Mutational analysis of a minibinder against a Desulfobacterales thioesterase

The target was a thioesterase from Desulfobacterales.

Target sequence: MNSGKIFSTNIQVRFRDFDALGHVNNSVFFTYFEEGRKKFSQKYFKVSDPSDFRFIMAHIRCDYIEPVMFVDKVTLQMWVKDIGTKSFAFEYKLVHQSDESIVYATGESVQVCYDYKKNQSIVVSDEIKAKLTAYLKQ

Starting binder sequence: MRAEMRVRGIDIIMNVDPNDKRDQSAKEVAARVDKAFREAEESGADSVTVPMSEKDFEKFKSVGR

Structure prediction before any mutation:
């Protein structure tokens, strides 16, 4: 049970997301996770342009569980798994909008704080850490 | 960068190499991944590794093939 806050956002499943079998293509789940990260960053990290993101992706994982059908409405839930010195991890859960017990996919990602001018990783700032801590899995 | 997708008990491991300069179409990337998955499925393997470029991985995440 996660006792920290959970960041939830509804995901618009697009017609083009479906394969010939009527299921959302598995690869598209990475894009849903990315939409969550972008919304989280826009809300908490004062970014006005995607180019203002100061993180690089080190790892991303998706565990496919159930197919998303054309009629389904889905919610992405995400929270912070842990906060390292120069990196932090999110966890993800893609669920049915009206019934969270129906889980389509789970996942995780590791982001590294990065200074593009110096081409090097940097320490997670106290400002970033404070925002992430509110969502930290406890 | 490493991306992993688990589908029907098989881990698809996508090693995304920033030095790999390939720029395949979304259809070509999808076909490469699908072929690797089917071969793993047919052989009973638990995982398959698919090397790819950053551009290929971005196209893999997109739809519209």
């Amino acid at each position: 049970m996660n006792s920290g806050k959970i960041f939830s956002t509804n995901i618009q499943v697009r017609f083009r997301d479906f394969d010939a079998l009527g299921h959302v293509n598995n690869s598209v789940f990475f894009t849903y996770f990315e939409e969550g990260r972008k919304k989280f960053s826009q809300k908490y990290f004062k970014v006005s342009d995607p180019s203002d993101f100061r993180f690089i992706m080190a790892h991303i994982r998706c565990d496919y569980i159930e197919p998303v059908m054309f009629v389904d409405k889905v919610t992405l839930q995400m929270w912070v798994k842990d906060i390292g010195t120069k990196s932090f991890a999110f966890e993800y859960k893609l669920v049915h909008q009206s019934d969270e017990s129906i889980v389509y996919a789970t996942g995780e990602s590791v982001q590294v704080c990065y200074d593009y001018k110096k081409n090097q990783s940097i320490v997670v700032s106290d400002e970033i850490k404070a925002k992430l801590t509110a969502y930290l899995k406890q | 960068m490493r991306a992993e997708m688990r589908v029907r008990g098989i881990d698809i491991i996508m090693n995304v190499d920033p030095n790999d300069k390939r720029d395949q179409s979304a259809k070509e990337v999808a076909a490469r991944v699908d072929k690797a998955f089917r071969e793993a499925e047919e052989s009973g393997a638990d995982s398959v590794t698919v090397p790819m470029s950053e551009k290929d991985f971005e196209k893999f995440k997109s739809v519209g093939r």

All structures and binding outcomes described here were predicted by computation, and none was measured.

The first mutant combined Met1→Leu and Ala3→Met in the binder's first strand, and was predicted to diminish binding greatly. In the starting design, Met1 rested against target Met57 and Ala58, while Ala3 grazed target Phe30 and Ile60. The mutant could not be placed reliably on the target, so its contacts offered no explanation. The starting design remained the parent sequence, the best so far and the basis for the next mutant.

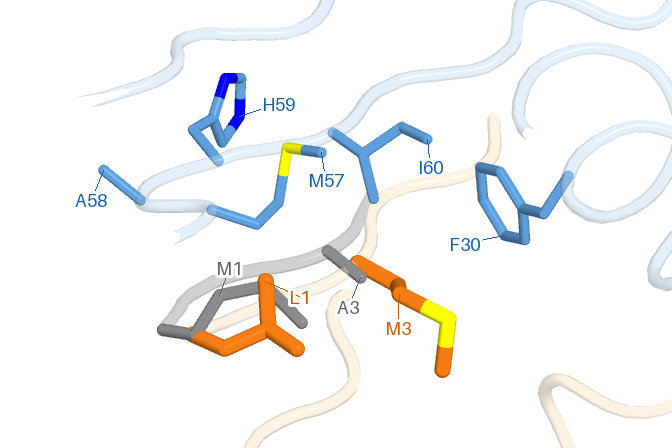
Met1→Leu and Ala3→Met, with old side chains in gray, new ones in orange, and target Phe30, Met57, Ala58, His59 and Ile60 in blue. Only one of the repeated predictions is pictured each time, with dashes for its possible hydrogen bonds; only those that persist from model to model count as bonds in the text.

Glu4→Ser, paired with Phe60→Leu in the binder's second helix, was expected to reduce affinity. Serine preserved the backbone hydrogen bonds to target Ile60 and Cys62, but lost glutamate's hydrogen bond to target His59 and salt bridge to target Arg61. Leucine stayed against target Ser27 without reaching target Phe30. Either loss could have accounted for the result.

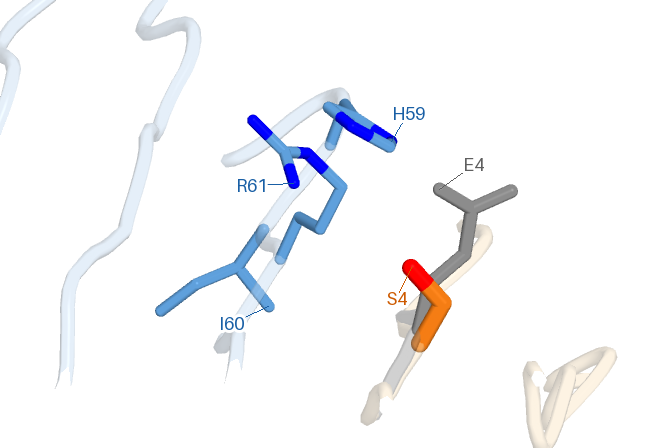
Glu4→Ser beside target His59, Ile60 and Arg61.

Phe57→Met with Gly64→Phe was predicted to diminish binding severely. Binder Phe57, in the second helix, had lain against target Phe30, and Gly64, in the terminal loop, had only skimmed target Arg16. No dependable bound structure emerged. Removing an aromatic contact and adding a bulky ring in place of flexible glycine were both plausible causes.

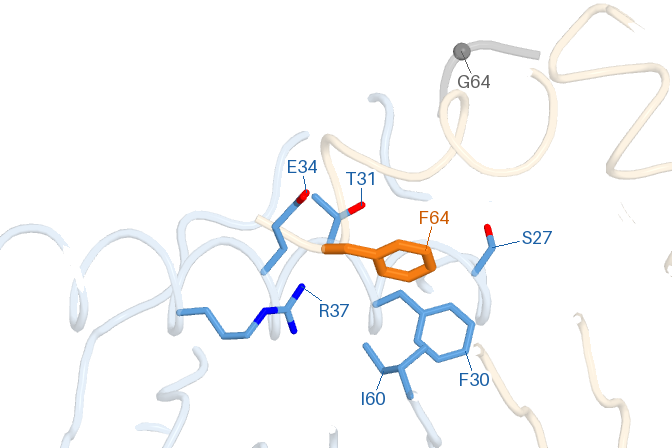
Gly64→Phe superimposed on the parent's pose, near target Ser27, Phe30, Thr31, Glu34 and Arg37.

The single mutation Arg6→Phe was expected to reduce affinity sharply. Binder Arg6 had formed backbone hydrogen bonds with target Cys62 and Tyr64 and leaned on target Asp63, although it also lay near the like charge of target Arg61. The mutant's placement was uncertain, but the result suggested that a flexible, positive side chain beside the aspartate was worth some repulsion.

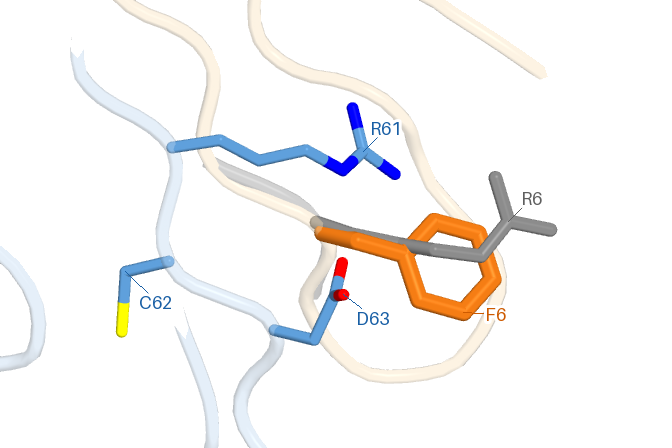
Arg6→Phe opposite target Arg61, Cys62 and Asp63.

Met1→Tyr together with Arg6→Glu was likewise predicted to diminish binding greatly. Glutamate might in principle have attracted target Arg61, but it also brought a negative charge toward target Asp63, while tyrosine placed a rigid ring where methionine had met target Met57 and Ala58. With no trustworthy model of the complex, these effects could not be separated.

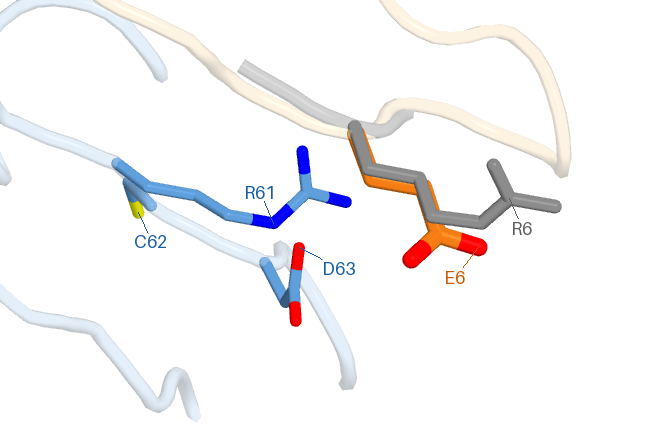
Arg6→Glu overlaid on the parent's pose, with target Arg61, Cys62 and Asp63.

The next mutant carried Phe57→Trp and Val63→Ala, and was expected to enhance affinity. Tryptophan kept the contact with target Phe30 and extended to target Ile60, spanning hydrophobic side chains from a helix and a strand. In the binder's terminal loop, valine had brushed target Arg16, Asn25 and Val28, and alanine made similarly faint contact with target Asn25 and Ser27. The larger ring offered a plausible explanation, although neither mutation was tested alone. Both entered the parent sequence.

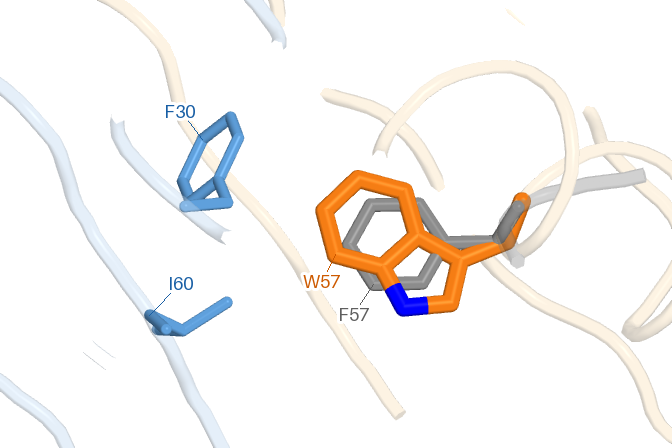
Phe57→Trp with target Phe30 and Ile60.

Introducing Ala3→Phe and Ala63→Asn was predicted to diminish binding drastically. Both alanines had made only marginal contact, the first with target Ile60 and the second with target Asn25 and Ser27. The mutant found no well-defined position on the target. One reading was that a lightly touching side chain need not have room to grow.

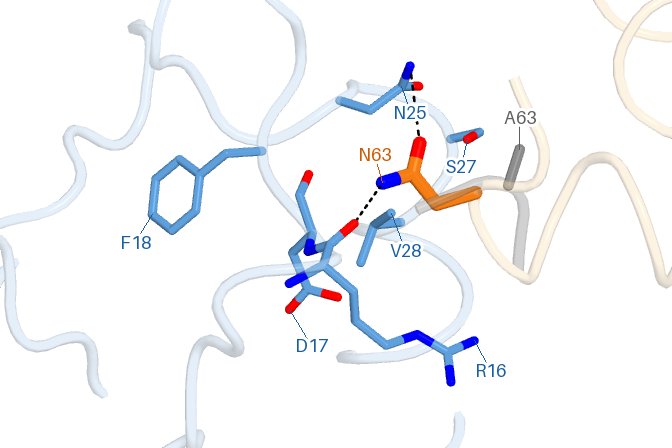
Ala63→Asn among target Arg16, Asp17, Phe18, Asn25, Ser27 and Val28.

Ala30→Leu, in the binder's first helix, was expected to leave affinity essentially unchanged. Alanine had no persistent contact with the target, and leucine only just reached target Ser27, apparently too little to matter. The mutation was not kept.

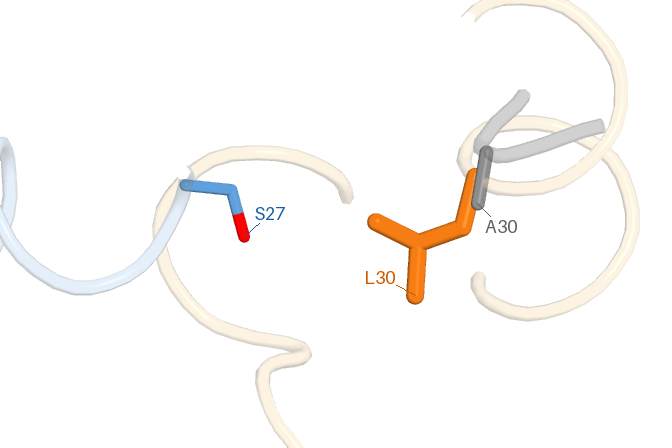
Ala30→Leu near target Ser27.

Glu4→Arg combined with Phe60→Leu was predicted to diminish binding greatly. Arginine maintained the backbone pairing but gave up the hydrogen bond to target His59 and the salt bridge to target Arg61, against which it now set a positive side chain. Nearby, binder Met1 lost its contact with target Ala58, and binder Arg2 its contact with target His59. Leu60 held on to target Ser27. The visible damage thus lay along the strand, though leucine could have contributed.

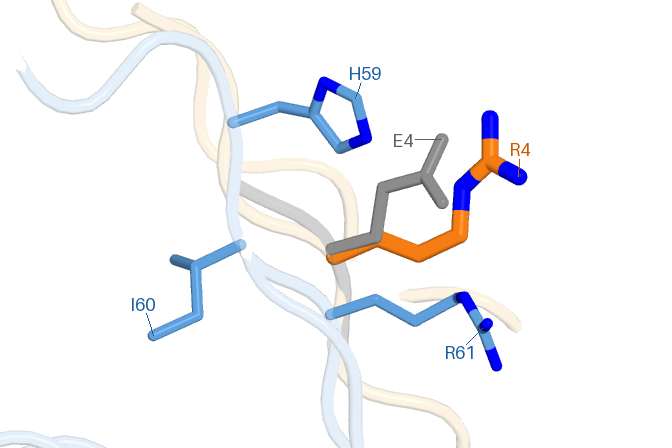
Glu4→Arg facing target His59, Ile60 and Arg61.

Two first-strand mutations, Arg2→Glu and Val7→Lys, were together expected to reduce affinity severely. Arg2 had paired through its backbone with target Ala58 and Ile60 and lain across target His59, while Val7 had rested on target Tyr64. The complex could not be modelled with confidence. The charge reversal and the new charge at a hydrophobic contact were each possible causes.

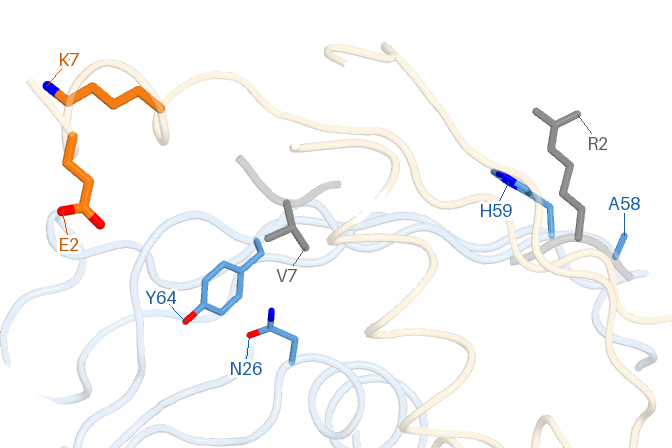
Arg2→Glu and Val7→Lys superimposed on the parent's pose, with target Asn26, Ala58, His59 and Tyr64.

Val7→Ala with Phe60→Leu was predicted to diminish binding by a wide margin. Alanine still touched target Tyr64, leucine still met target Ser27, and binder Arg65 even gained a contact with target Thr31 and a salt bridge to target Glu35. The contacts therefore did not explain the outcome, although the smaller side chains may have covered their partners less fully.

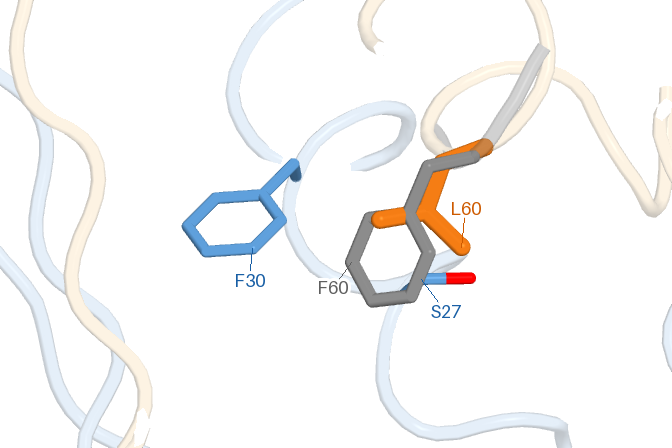
Phe60→Leu beside target Ser27 and Phe30.

On its own, Ala3→Glu was expected to reduce affinity steeply. Binder Ala3 had lain just within reach of target Ile60, and the mutant yielded no reliable complex. A longer, charged side chain was probably hard to accommodate beside this hydrophobic residue. The mutants bearing methionine or phenylalanine here had also fared badly, which hinted at limited space.

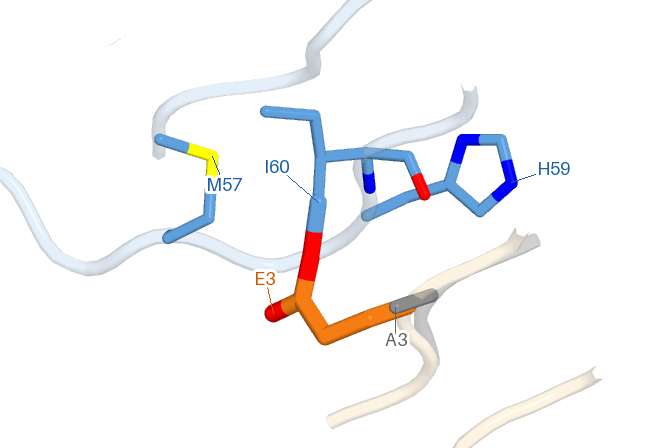
Ala3→Glu near target Met57, His59 and Ile60.

Asp11→Asn, in the binder's second strand, was made with Phe60→Met, and the pair was expected to reduce affinity. Neutral asparagine lost the salt bridge to target Arg61, and the bridge from binder Glu4 to that same arginine disappeared too. Methionine retained the contacts with target Ser27, and binder Arg65 gained a salt bridge to target Asp17. Weaker charge pairing around target Arg61 was a reasonable explanation, but the missing aromatic ring may also have mattered.

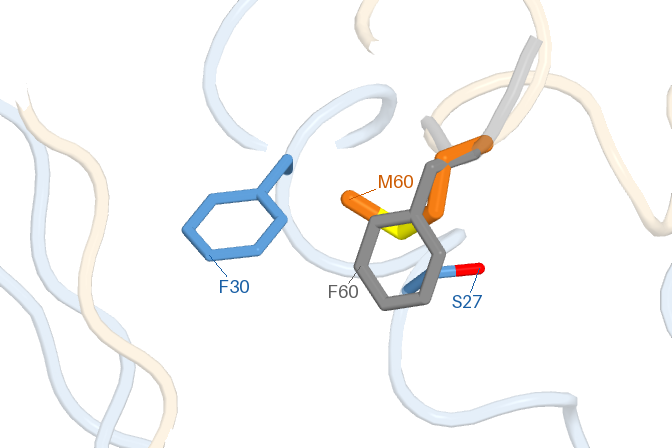
Phe60→Met beside target Ser27 and Phe30.

Val7→Leu with Ala45→Lys was predicted to boost binding. Leucine, like valine, lay against target Tyr64, and binder position 45, in a loop, had no lasting target contact before or after. A longer hydrophobic side chain may have covered the tyrosine better, consistent with the poor showing of the mutants bearing alanine or lysine at position 7. An indirect effect of Lys45 could not be excluded, and both mutations joined the parent sequence.

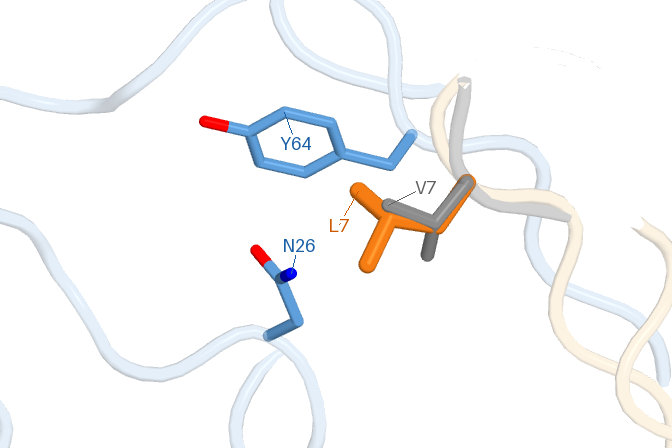
Val7→Leu with target Asn26 and Tyr64.

At the binder's C-terminus, Arg65→Tyr was predicted to make little difference to binding. Arginine had touched target Arg16 and Asp17, facing a like charge in the first and forming a salt bridge with the second. Tyrosine instead made backbone hydrogen bonds with target Asn26 and Ser27. One set of interactions seemed to substitute for the other, and the parent sequence kept arginine.

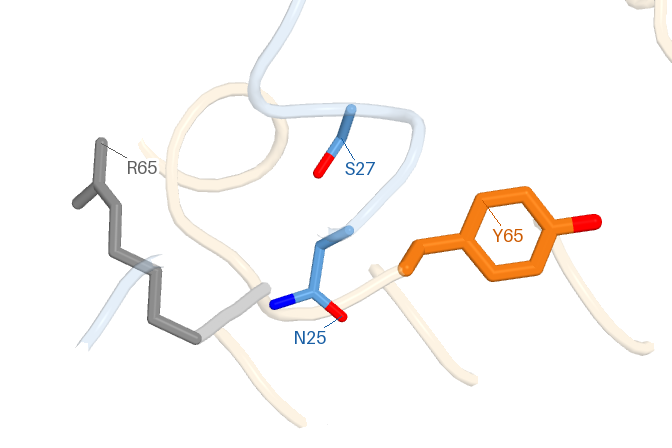
Arg65→Tyr near target Asn25 and Ser27, with the parent binder overlaid on the mutant's pose.

Phe60→Tyr, made alone, was expected to enhance affinity. Tyrosine kept the packing and backbone hydrogen bond with target Ser27 and also engaged target Phe30, a contact that phenylalanine had made in the starting design but no longer made in the parent sequence. Binder Met5 now reached target Cys62, and binder Ala63 settled against target Asn25. Tyrosine made no new hydrogen bond to the target, so the benefit may have come from closer packing across the interface. Tyr60 was carried forward.

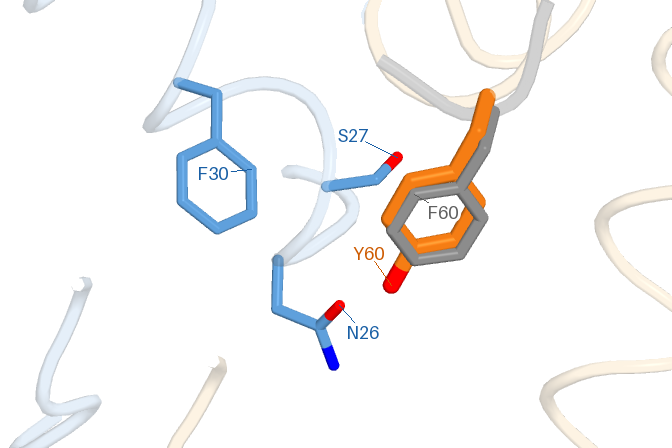
Phe60→Tyr with target Asn26, Ser27 and Phe30.

Arg6→Tyr with Lys61→Glu was predicted to diminish binding greatly. Tyr6 preserved the strand pairing and the contact with target Asp63, but lacked a positive charge. In the binder's second helix, Lys61 had formed a salt bridge with target Glu34. Glutamate found a new partner in target Arg37, yet put a like charge against that same Glu34. Binder Gly64 gained a hydrogen bond to target Thr31, while Tyr60 lost its bond to target Ser27 and Ala63 its packing with target Asn25. Poorer charge matching at either mutated site could have been responsible.

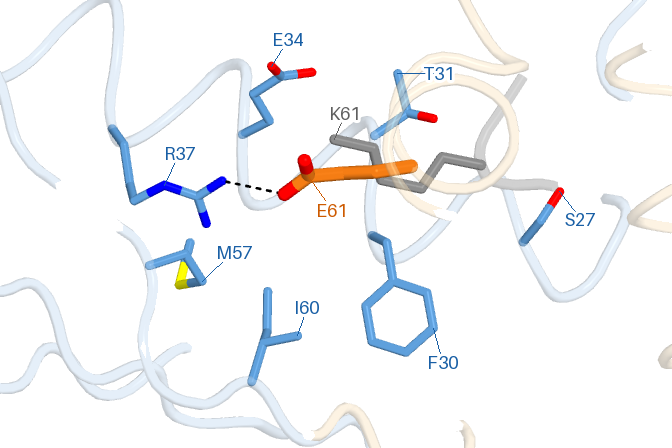
Lys61→Glu among target Phe30, Thr31, Glu34 and Arg37.

The combination of Arg2→Glu and Pro51→Asp was expected to reduce affinity. Glutamate still paired with the backbone of target Ile60, but lost the hydrogen bond to target Ala58 and the contact with target His59. Binder Ala63 also ceased to pack against target Asn25. A frayed end to the strand pairing could explain the result. Position 51, in the binder's third strand, made no sustained target contact with either side chain, though an effect on the binder's own fold remained possible.

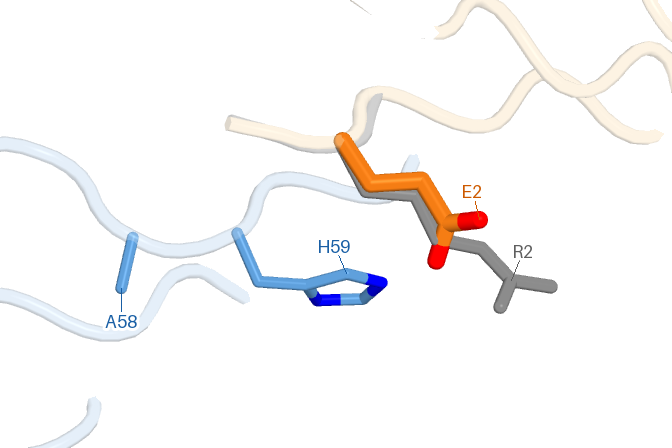
Arg2→Glu beside target Ala58 and His59.

Met1→Phe with Ala63→Ser was predicted to diminish binding severely. Phenylalanine touched target His59 and Ile60 as well as Met57 and Ala58, but binder Arg2 lost its backbone hydrogen bond to target Ala58, and binder Glu4 its hydrogen bond to target His59. Serine only brushed target Asn25, Ser27 and Val28. The ring may have won its extra contacts by displacing the strand, and looser packing in the loop could have added to the cost.

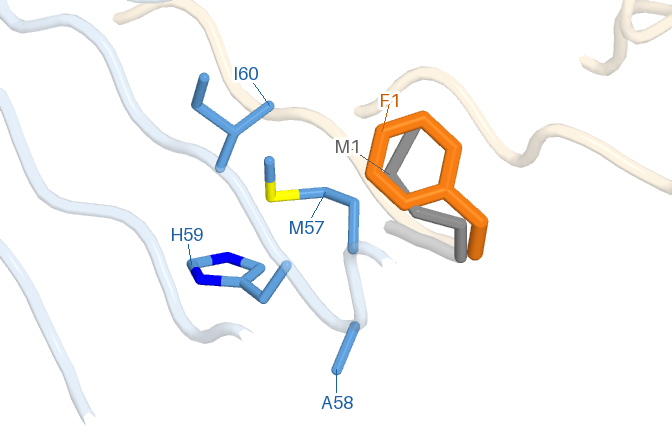
Met1→Phe with target Met57, Ala58, His59 and Ile60.

The best design overall carried Val7→Leu, Ala45→Lys, Phe57→Trp, Phe60→Tyr and Val63→Ala. Together these mutations were expected to enhance affinity greatly over the starting design, and the interface was modelled with confidence.

Final binder sequence: MRAEMRLRGIDIIMNVDPNDKRDQSAKEVAARVDKAFREAEESGKDSVTVPMSEKDWEKYKSAGR

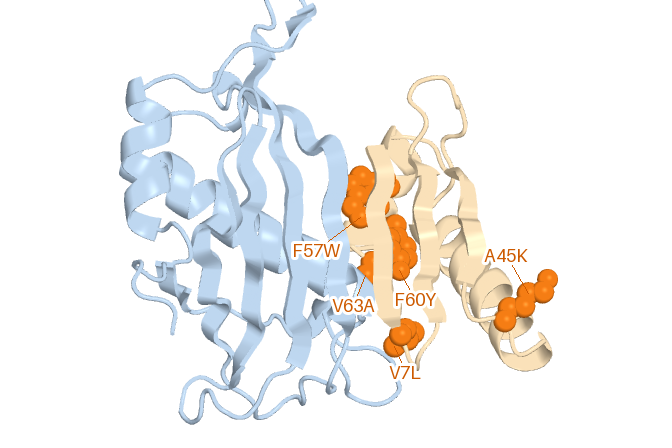
The final complex, with the target in pale blue, the binder in pale orange, and side chains that differ from the starting design as orange spheres.

Against this target, the predictions favored a binder whose first strand paired with the target strand from Ala58 to Tyr64 through the backbones of binder positions 2, 4 and 6. The preferred side chains were arginine at 2 and 6, beside target His59 and Asp63, and acids at 4 and 11 to meet target Arg61. Between them lay a flexible methionine at 1, a small alanine at 3 and a methionine at 5 that was never varied, followed by leucine at 7 over target Tyr64.

In the binder's second helix, the predictions favored large aromatic rings around target Phe30, with tryptophan at 57 and tyrosine at 60, along with lysine at 61 opposite target Glu34 and alanine at 63 in the following loop. They disfavored rings at 1 or 6, bulk or charge at 3, loss of the acids facing target Arg61, charge reversal at 2, 6 or 61, nonaromatic residues at 57 or 60, and polar residues at 63. Most of these preferences came from double mutants, so the firmest were those isolated by a single mutation: alanine over glutamate at 3, arginine over phenylalanine at 6, and tyrosine over phenylalanine at 60.